# Nanobody mutations at the surface of RsfS

The target is the ribosomal silencing factor RsfS from Actinomycetota, a bacterial protein that keeps the ribosomal subunits from joining. The site combines two helical segments with a patch of beta strands, and it presents aromatic and aliphatic side chains interspersed with charged ones.

Target sequence: MRPAPEPVSGAEGAGGLAERIAAIASDRKAEDIRVLEVGDLVGYTDQFVICTGNTERHTKAIHDAIYRELKDEGLMPRRVEGDREARWILMDYLECVIHIFTPEARGYYRLEQLWGEAPARAVD

Starting nanobody: DVQLQESGGGLVQAGGSLRLSCAASGSVSEIMAMGWWRQAPGKEREFVARITRAGLIGLADSVKGRFTISIDSAENTLALQMNRLKPEDTAVYYCFAFTLRGYWGQGTQVTVSS

Folding the sequences together gives this model.
Amino acid sequence: MRPAPEPVSGAEGAGGLAERIAAIASDRKAEDIRVLEVGDLVGYTDQFVICTGNTERHTKAIHDAIYRELKDEGLMPRRVEGDREARWILMDYLECVIHIFTPEARGYYRLEQLWGEAPARAVD
Amino acid sequence: DVQLQESGGGLVQAGGSLRLSCAASGSVSEIMAMGWWRQAPGKEREFVARITRAGLIGLADSVKGRFTISIDSAENTLALQMNRLKPEDTAVYYCFAFTLRGYWGQGTQVTVSS
């Protein structure tokens, strides 16, 4: 939490880390990108970003792009899991957690149903 | 990692009851939620119930009023009390644990005869 600053020239948006990550994923052709507002249910984090890469190589490419671009901005994930097999890659940035699935893994784990009451939005 | 072991499945007459249990072991302190899914033959796995560490319960509409989910945090044991069972409740029931990763049990068969 930070102090409430005065409005700046309007260039600084409320688009948080989740929106930035979703944009990187979209640029790398991730499919079915969703942002779930899970803070009230999970408590650990505020948002999940869930997306699909068509193959394990594609999920890893999405991961690599997110990792590199955020690192260049001074942001490192607390942890990354699943990047070796790349069927379900998790990237934990504390305030949001990114889940990158192959289609089969997304259908198998069904996180959106687990957290079905969380407000959700699609990202183009 | 989390390991999950289900028990309590079986054959029951319509209108009857069953209680499923799921024992969690391993990194249990990292569990943020536990729940139950089910999968009938030829259908996709569907959500049944979830309880969070804070005790927030989500139930599928099809089981509201009939199923109760609970957890014994001292023994890390999840329970699903299923009452007024119907033939359409027939499925393999899977325990699920969420630590930001997902862990499934092997499933236990519930068969409700009409």

Residues are numbered sequentially along each chain, without an antibody numbering scheme. All structures and outcomes are computed rather than measured, so a change in rank reflects how a model judges each variant's predicted interface. Each step is compared with the parent sequence, meaning the best design up to that point.

## CDR1 and the middle of CDR3

Step 1 puts leucine in place of Ala33 in CDR1, and the variant ranks far worse. In the parent, the alanine's methyl group lies against target Trp115. With leucine the model finds no reliable arrangement of the two proteins, so new contacts cannot be read. A plausible inference is that the space beside the tryptophan is too tight for a larger, branched side chain. Alanine stays.

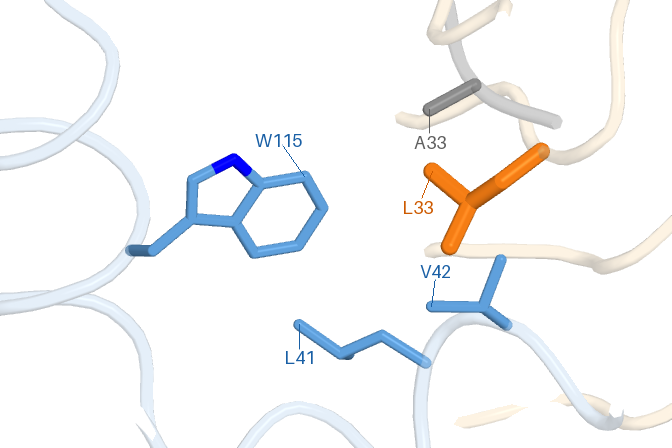
Leucine in place of Ala33 near target Leu41, Val42 and Trp115, with the old side chain gray, the new one orange and target residues blue. Throughout, dashed lines are the polar contacts of just the one model drawn; some don't hold up in repeat predictions, and the text doesn't count them.

With leucine in place of Arg101 in CDR3, step 2 ranks worse. The arginine lies along target Glu81, Trp88 and Leu90, forms a salt bridge with Glu81 and donates a hydrogen bond to the backbone of Trp88. Leucine touches the same residues but can form neither polar interaction, which suggests that nonpolar contact alone is not enough here. The mutation is dropped.

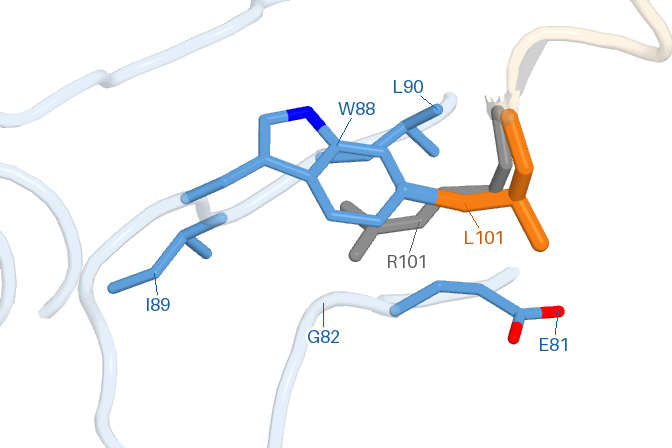
Leucine in place of Arg101, with target Glu81, Trp88 and Leu90.

Step 3, valine in place of Leu100 in CDR3, ranks far worse. The leucine sits against a hydrophobic patch formed by target Tyr44, Phe48 and Val97, whereas the valine variant has no dependable predicted pose. Valine is shorter and branches closer to the backbone, so it may be unable to fill this patch. The starting design remains the parent.

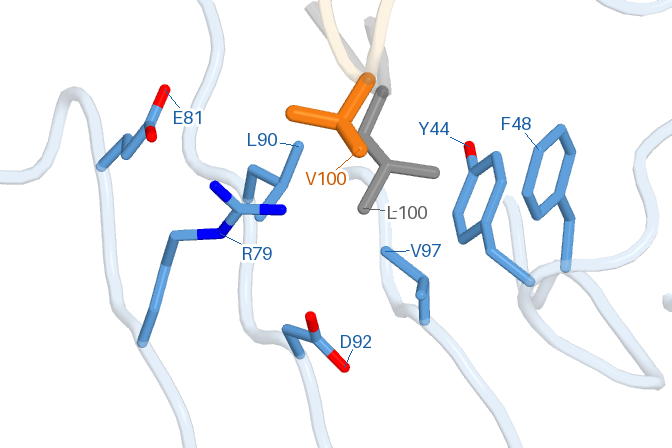
Valine in place of Leu100, with target Tyr44, Phe48, Leu90 and Val97.

## CDR2 beside target Leu41 and Val42

Step 4 combines leucine in place of Ala54 with lysine in place of Leu56, both in CDR2, and the pair ranks better. Ala54 has no consistent contact with RsfS, while Leu54 reaches target Val42. Lys56 keeps the contact that leucine makes with target Leu41, presumably through the nonpolar stem of its side chain. Nearby, binder Thr52 now also rests on Leu41 and hydrogen-bonds to its backbone. The loop appears better seated, although the gain cannot be assigned to either mutation alone. Both enter the parent sequence.

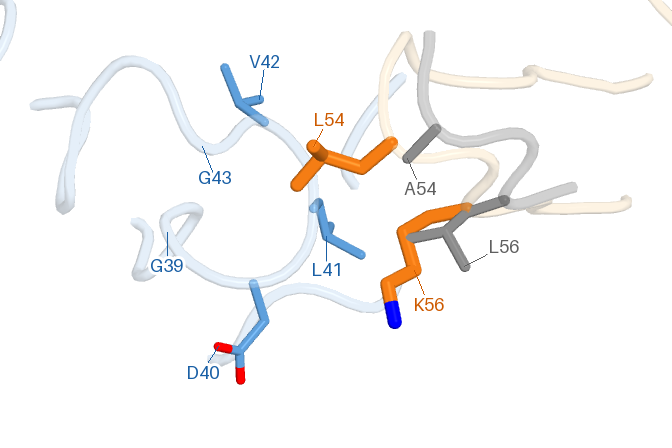
Leucine in place of Ala54 and lysine in place of Leu56, with target Leu41, Val42 and Gly43.

## CDR3 against the strands, and its CDR2 neighbors

Isoleucine in place of Leu100, in step 5, leaves the design ranking far worse. The contacts with target Tyr44, Phe48 and Val97 disappear, and isoleucine touches only Leu90. The two side chains are isomers of similar hydrophobicity, so shape is the likely cause. Like valine, isoleucine branches at the beta carbon, whereas leucine carries its fork farther out toward the target. Leucine is retained.

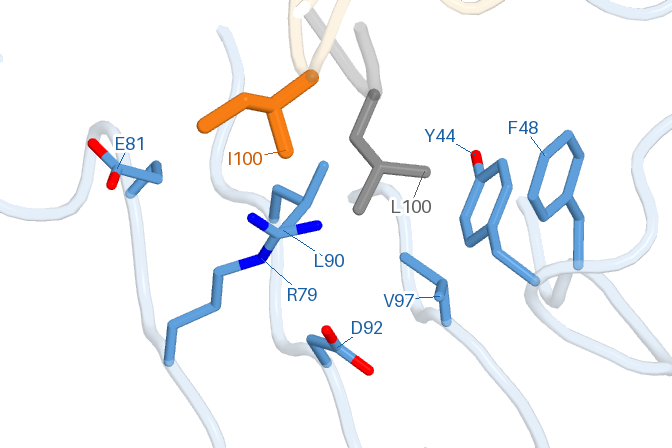
Isoleucine in place of Leu100, with target Tyr44, Phe48, Leu90 and Val97.

Step 6 introduces isoleucine in place of Phe98 in CDR3 and ranks far worse. The phenyl ring spans target Phe48, Leu111, Leu114 and Trp115, of which isoleucine retains only Leu114. Binder Leu100 also loses Phe48, and framework Trp37 loses Leu114. New contacts with target Arg79, including a salt bridge from binder Glu30, do not compensate. The broad, flat ring seems to fill this hydrophobic pocket and help position its neighbors, and it stays.

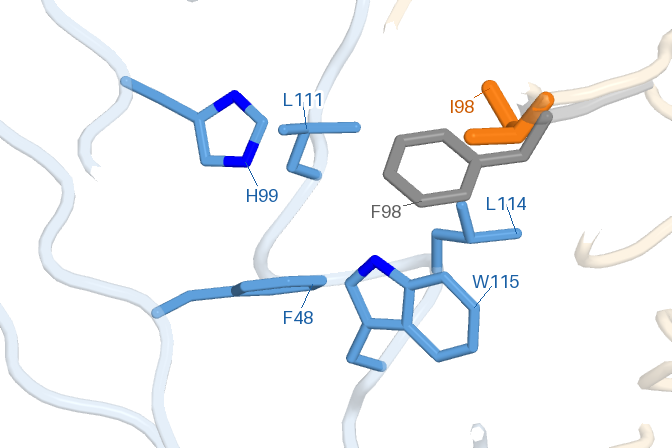
Isoleucine in place of Phe98, with target Phe48, Leu111, Leu114 and Trp115.

In step 7, serine in place of Arg101 ranks worse. In the current parent the arginine no longer forms a salt bridge with target Glu81, but it still contacts Glu81, Trp88 and Leu90 and bonds to the Trp88 backbone. Serine only grazes these residues. Together with the leucine result, this suggests that the position needs both reach and a hydrogen-bond donor at the tip, so arginine is kept.

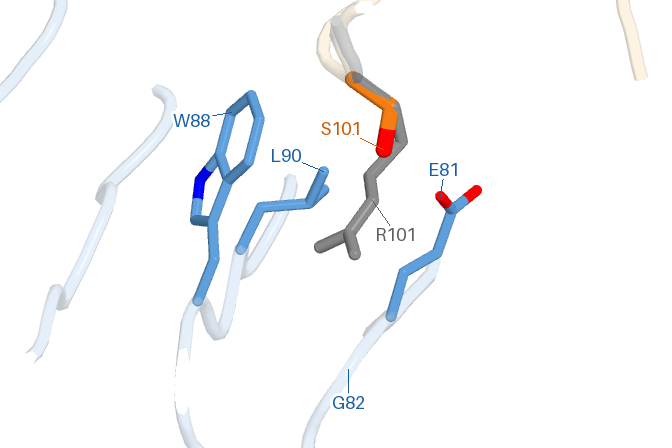
Serine in place of Arg101, with target Glu81, Trp88 and Leu90.

Step 8 pairs alanine in place of Leu54 with leucine in place of Arg101, and the result ranks far worse. Ala54 gives up the contact with target Val42. Leu101 loses the hydrogen bond to the Trp88 backbone and makes only faint contact with target Glu81, Trp88 and Leu90. Leucine at 101 is already unfavorable alone in step 2, but that step has a different parent, so the shares of the two mutations are uncertain. Neither is adopted.

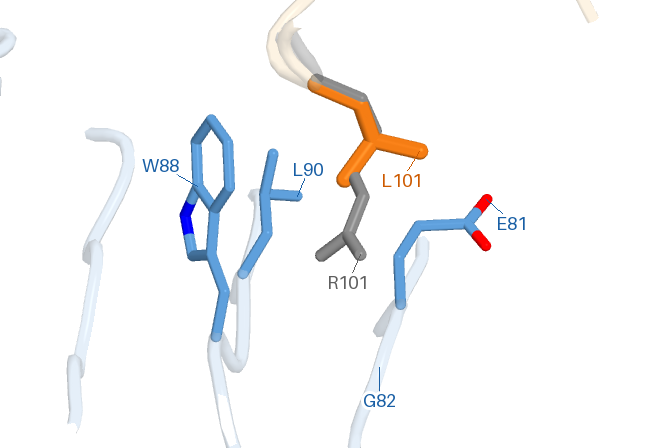
Leucine in place of Arg101, with target Glu81, Trp88 and Leu90.

The design ranks far worse in step 9, with valine in place of Thr52 in CDR2. Valine has nearly the shape of threonine and still touches target Leu41 and Trp115, but it has no hydroxyl to bond to the Leu41 backbone. Binder Met32 gains target Val42, while other contacts fall away: binder Arg45 loses a backbone hydrogen bond to target Arg110, binder Phe47 leaves target Leu114, and binder Arg50 leaves target Trp115. These distant losses suggest a shift in how the whole nanobody sits. Threonine stays.

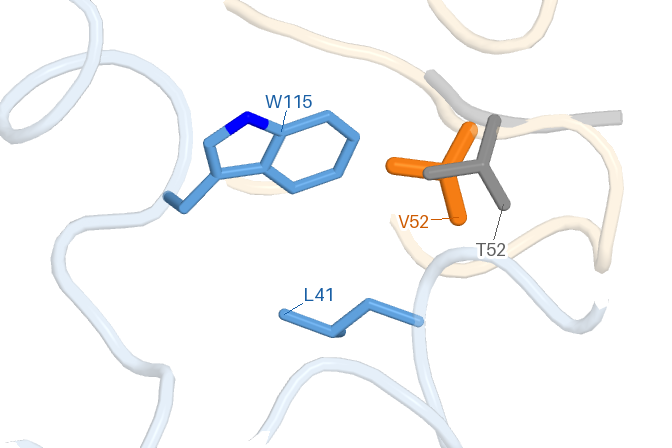
Valine in place of Thr52, with target Leu41 and Trp115.

With glycine in place of Leu54, step 10 ranks about the same, and the parent is unchanged. The contact with target Val42 is lost, as is the hydrogen bond from binder Thr52 to the target Leu41 backbone. Neither therefore appears essential, although glycine's flexibility could offset their loss. The result cautions against crediting step 4 to the leucine, and it implies that the missing hydrogen bond alone does not explain step 9.

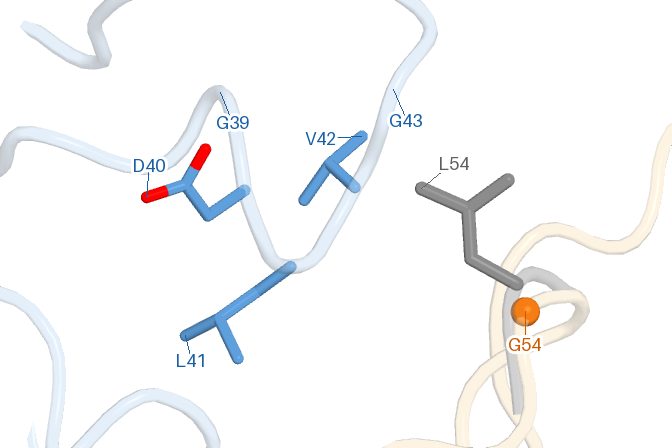
Glycine in place of Leu54, with target Leu41, Val42 and Gly43.

## CDR3 and the target's aromatic residues

Step 11 places leucine in place of Gly102 in CDR3 and ranks better. Glycine only brushes target Trp88 and Tyr109, whereas leucine packs against both and reaches Leu111. Binder Trp104 gains contact with Tyr109, and binder Met32 with Val42. Some contacts lapse, namely binder Trp37 with target Arg110, Arg50 with Leu114, and Thr52 with Trp115. The likely benefit is that an aliphatic side chain now covers hydrophobic surface that glycine leaves open. Leu102 joins the parent sequence.

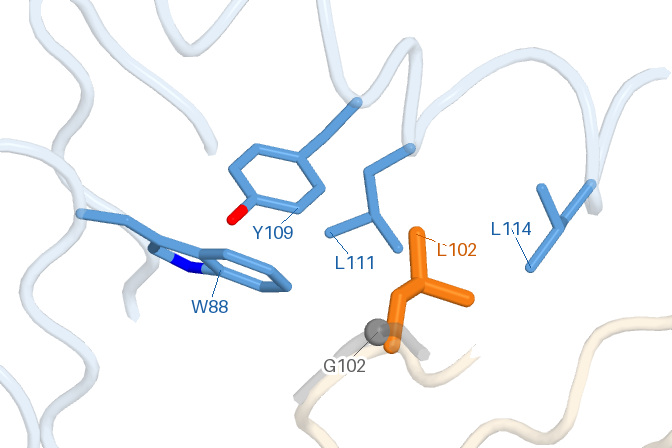
Leucine in place of Gly102, with target Trp88, Tyr109 and Leu111.

Arginine in place of Phe98 makes step 12 rank far worse. No trustworthy pose is predicted for the variant. The phenylalanine is surrounded by target Phe48, Leu111, Leu114 and Trp115, and an arginine in the same spot would bury a charge among nonpolar side chains. Since isoleucine also fares badly, the pocket seems to need the ring's shape as well as its hydrophobicity. The mutation is discarded.

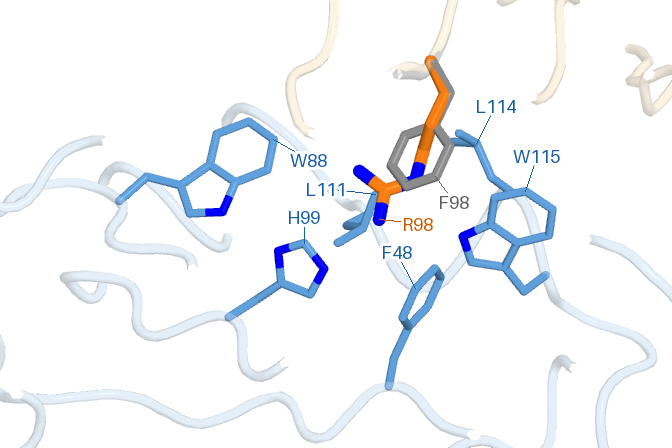
Arginine in place of Phe98, laid onto the parent's pose, with target Phe48, Leu111, Leu114 and Trp115.

Step 13 carries glycine in place of Ile57 in CDR2 and aspartate in place of Leu100, and it ranks far worse. Binder position 57 only skims target Glu117 with either residue. Asp100 forms a salt bridge with target Arg79 but abandons Tyr44, Phe48, Leu90 and Val97. Binder Phe98 also loses target Leu114, and binder Arg101 loses target Leu90. Trading hydrophobic packing for an ion pair is a plausible cause, although an effect of the glycine on the loop cannot be excluded. Both mutations are dropped.

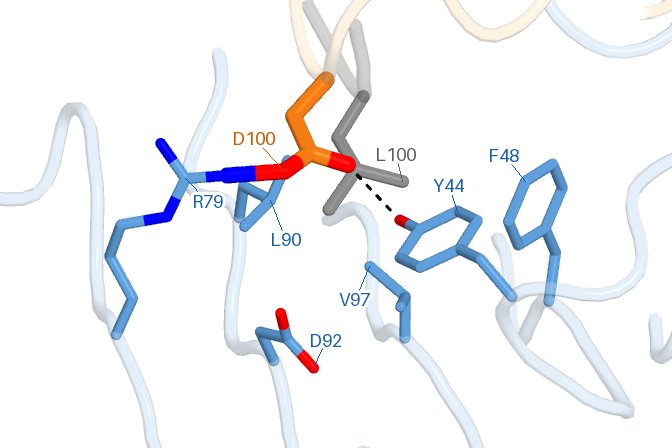
Aspartate in place of Leu100, with target Tyr44, Phe48, Arg79, Leu90 and Val97.

## The region around target Leu114 and the strand edge

Alanine in place of Gly58 in CDR2 leaves the rank essentially unchanged in step 14. Both residues make only marginal contact with target Glu117. Elsewhere, gains and losses are mixed: binder Leu102 picks up target Leu114, for example, while binder Phe47 and Phe98 lose it. Position 58 appears peripheral enough to tolerate a methyl group without profiting from it, and the parent keeps glycine.

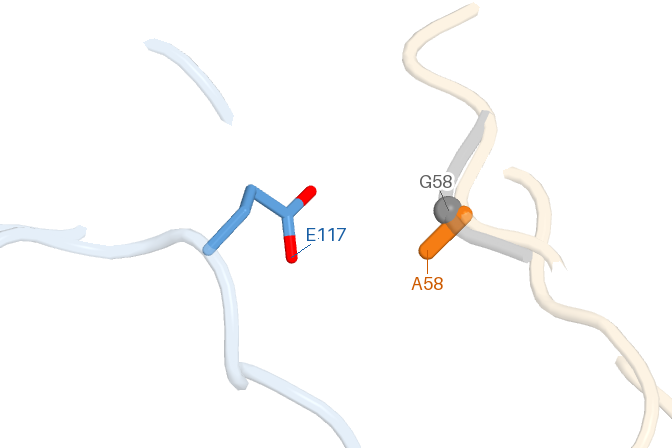
Alanine in place of Gly58, with target Glu117.

Step 15 uses lysine in place of Arg50 in CDR2 together with lysine in place of Leu102, and it ranks far worse. The model cannot settle on a pose. In the parent, Arg50 bonds to the backbone of target Leu114, lies against Trp115 and pairs with Glu117. Lysine preserves the charge but lacks the flat guanidinium group that can serve several partners at once. Lys102 would meanwhile bring a charge to target Trp88, Tyr109 and Leu111. Either mutation could be responsible, and neither is kept.

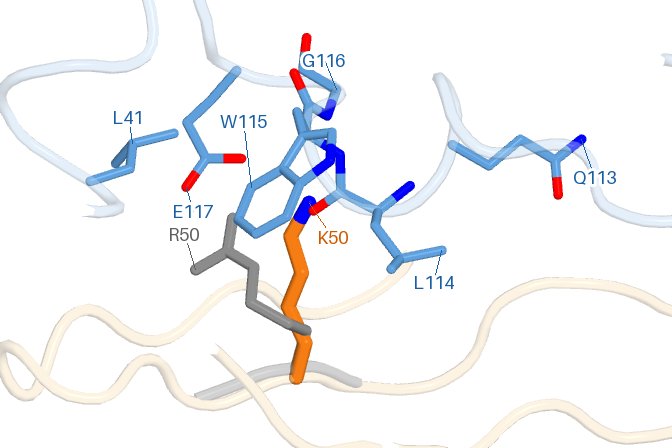
Lysine in place of Arg50, laid onto the parent's pose, with target Leu114, Trp115 and Glu117.

In step 16, alanine in place of Leu54 and leucine in place of Arg101 are applied to the parent that now carries Leu102, and the variant ranks worse. Ala54 again loses target Val42. Leu101 keeps only target Leu90 and forfeits the Trp88 backbone bond, while binder Thr52 regains target Trp115. The penalty is milder than in step 8, perhaps because Leu102 supports this side of CDR3, but the contacts do not establish that. The parent stands.

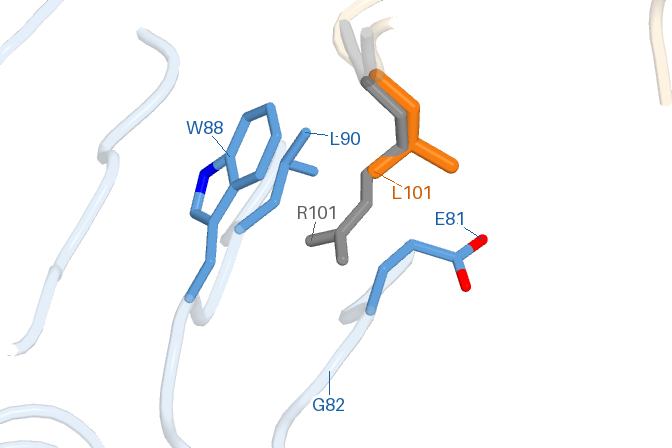
Leucine in place of Arg101, with target Glu81, Trp88 and Leu90.

Step 17, methionine in place of Phe96 at the base of CDR3, ranks better. Both side chains touch target Leu114, so the differences lie around them. Binder Phe47 gains a backbone hydrogen bond to target Gln113, binder Trp37 regains target Arg110, and binder Arg50 regains packing against Leu114, while binder Arg101 loses target Glu81. A slimmer, more flexible side chain may let the framework settle closer to the target helix. Met96 is carried forward.

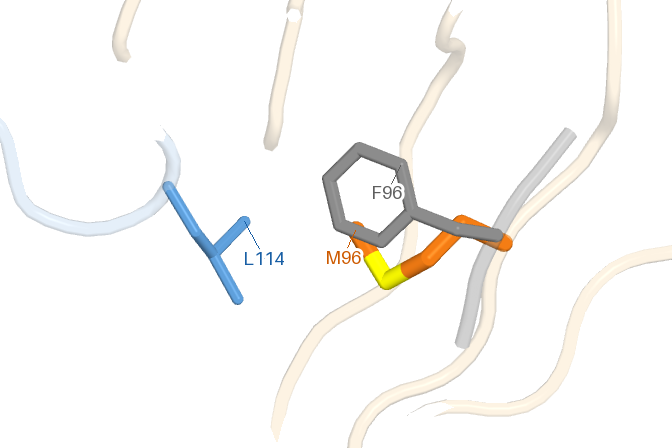
Methionine in place of Phe96, with target Leu114.

With alanine in place of Arg50, step 18 ranks far worse. The salt bridge to target Glu117, the hydrogen bond to the Leu114 backbone and the packing on Trp115 all vanish, leaving only a slight touch on Leu114. Binder Phe47 also loses its hold on target Gln113. New contacts from binder Arg101 to target Glu81 and from binder Leu54 to target Gly43 do not make up the difference. This single mutation supports Arg50 as an anchor, and the arginine is retained.

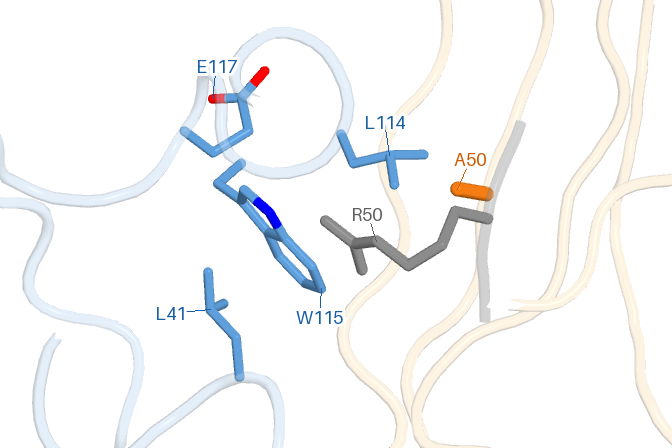
Alanine in place of Arg50, with target Leu114, Trp115 and Glu117.

## The resulting interface

The best design is the variant from step 17, which differs from the start by Leu54, Lys56, Met96 and Leu102. It ranks far better than the starting nanobody and its interface is predicted with confidence, although real binding is untested.

Final nanobody: DVQLQESGGGLVQAGGSLRLSCAASGSVSEIMAMGWWRQAPGKEREFVARITRLGKIGLADSVKGRFTISIDSAENTLALQMNRLKPEDTAVYYCMAFTLRLYWGQGTQVTVSS

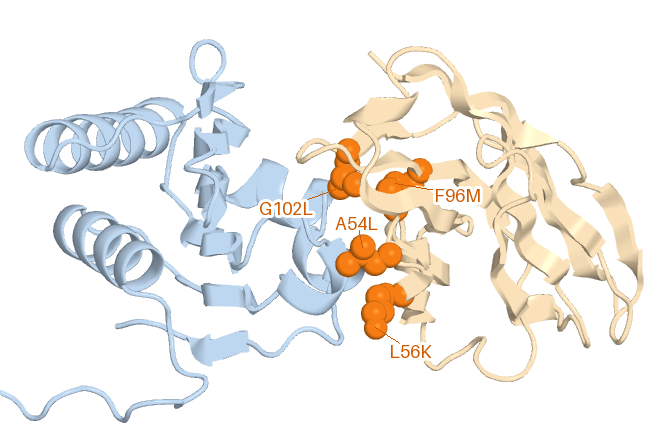
The whole final complex, with the target pale blue, the binder pale orange and the side chains that differ from the start as orange spheres.

The predictions favor a hydrophobic CDR3 closely matched to the shape of RsfS. Binder position 98 suits an aromatic ring among target Phe48, Leu111, Leu114 and Trp115. Position 100 suits leucine against target Tyr44, Phe48, Leu90 and Val97, and position 102 suits leucine over target Trp88, Tyr109 and Leu111. Methionine is preferred to phenylalanine at binder position 96, beside target Leu114. Framework residues Trp37, Glu44, Phe47 and Trp104 add contacts along the target stretch from Tyr108 to Leu114, but their importance is untested.

Around this core, the predictions favor long side chains that donate hydrogen bonds: binder Arg50 toward target Glu117 and the Leu114 backbone, and binder Arg101 toward the target Trp88 backbone. They also favor threonine at binder position 52 and a small residue at 33, both beside target Trp115. Leu54 and Lys56 help as a pair, though glycine does about as well at 54, and position 58 accepts glycine or alanine. The changes to avoid are added bulk at 33, valine at 52, beta-branched residues at 98 or 100, charges on the hydrophobic patches, and shorter replacements for either arginine.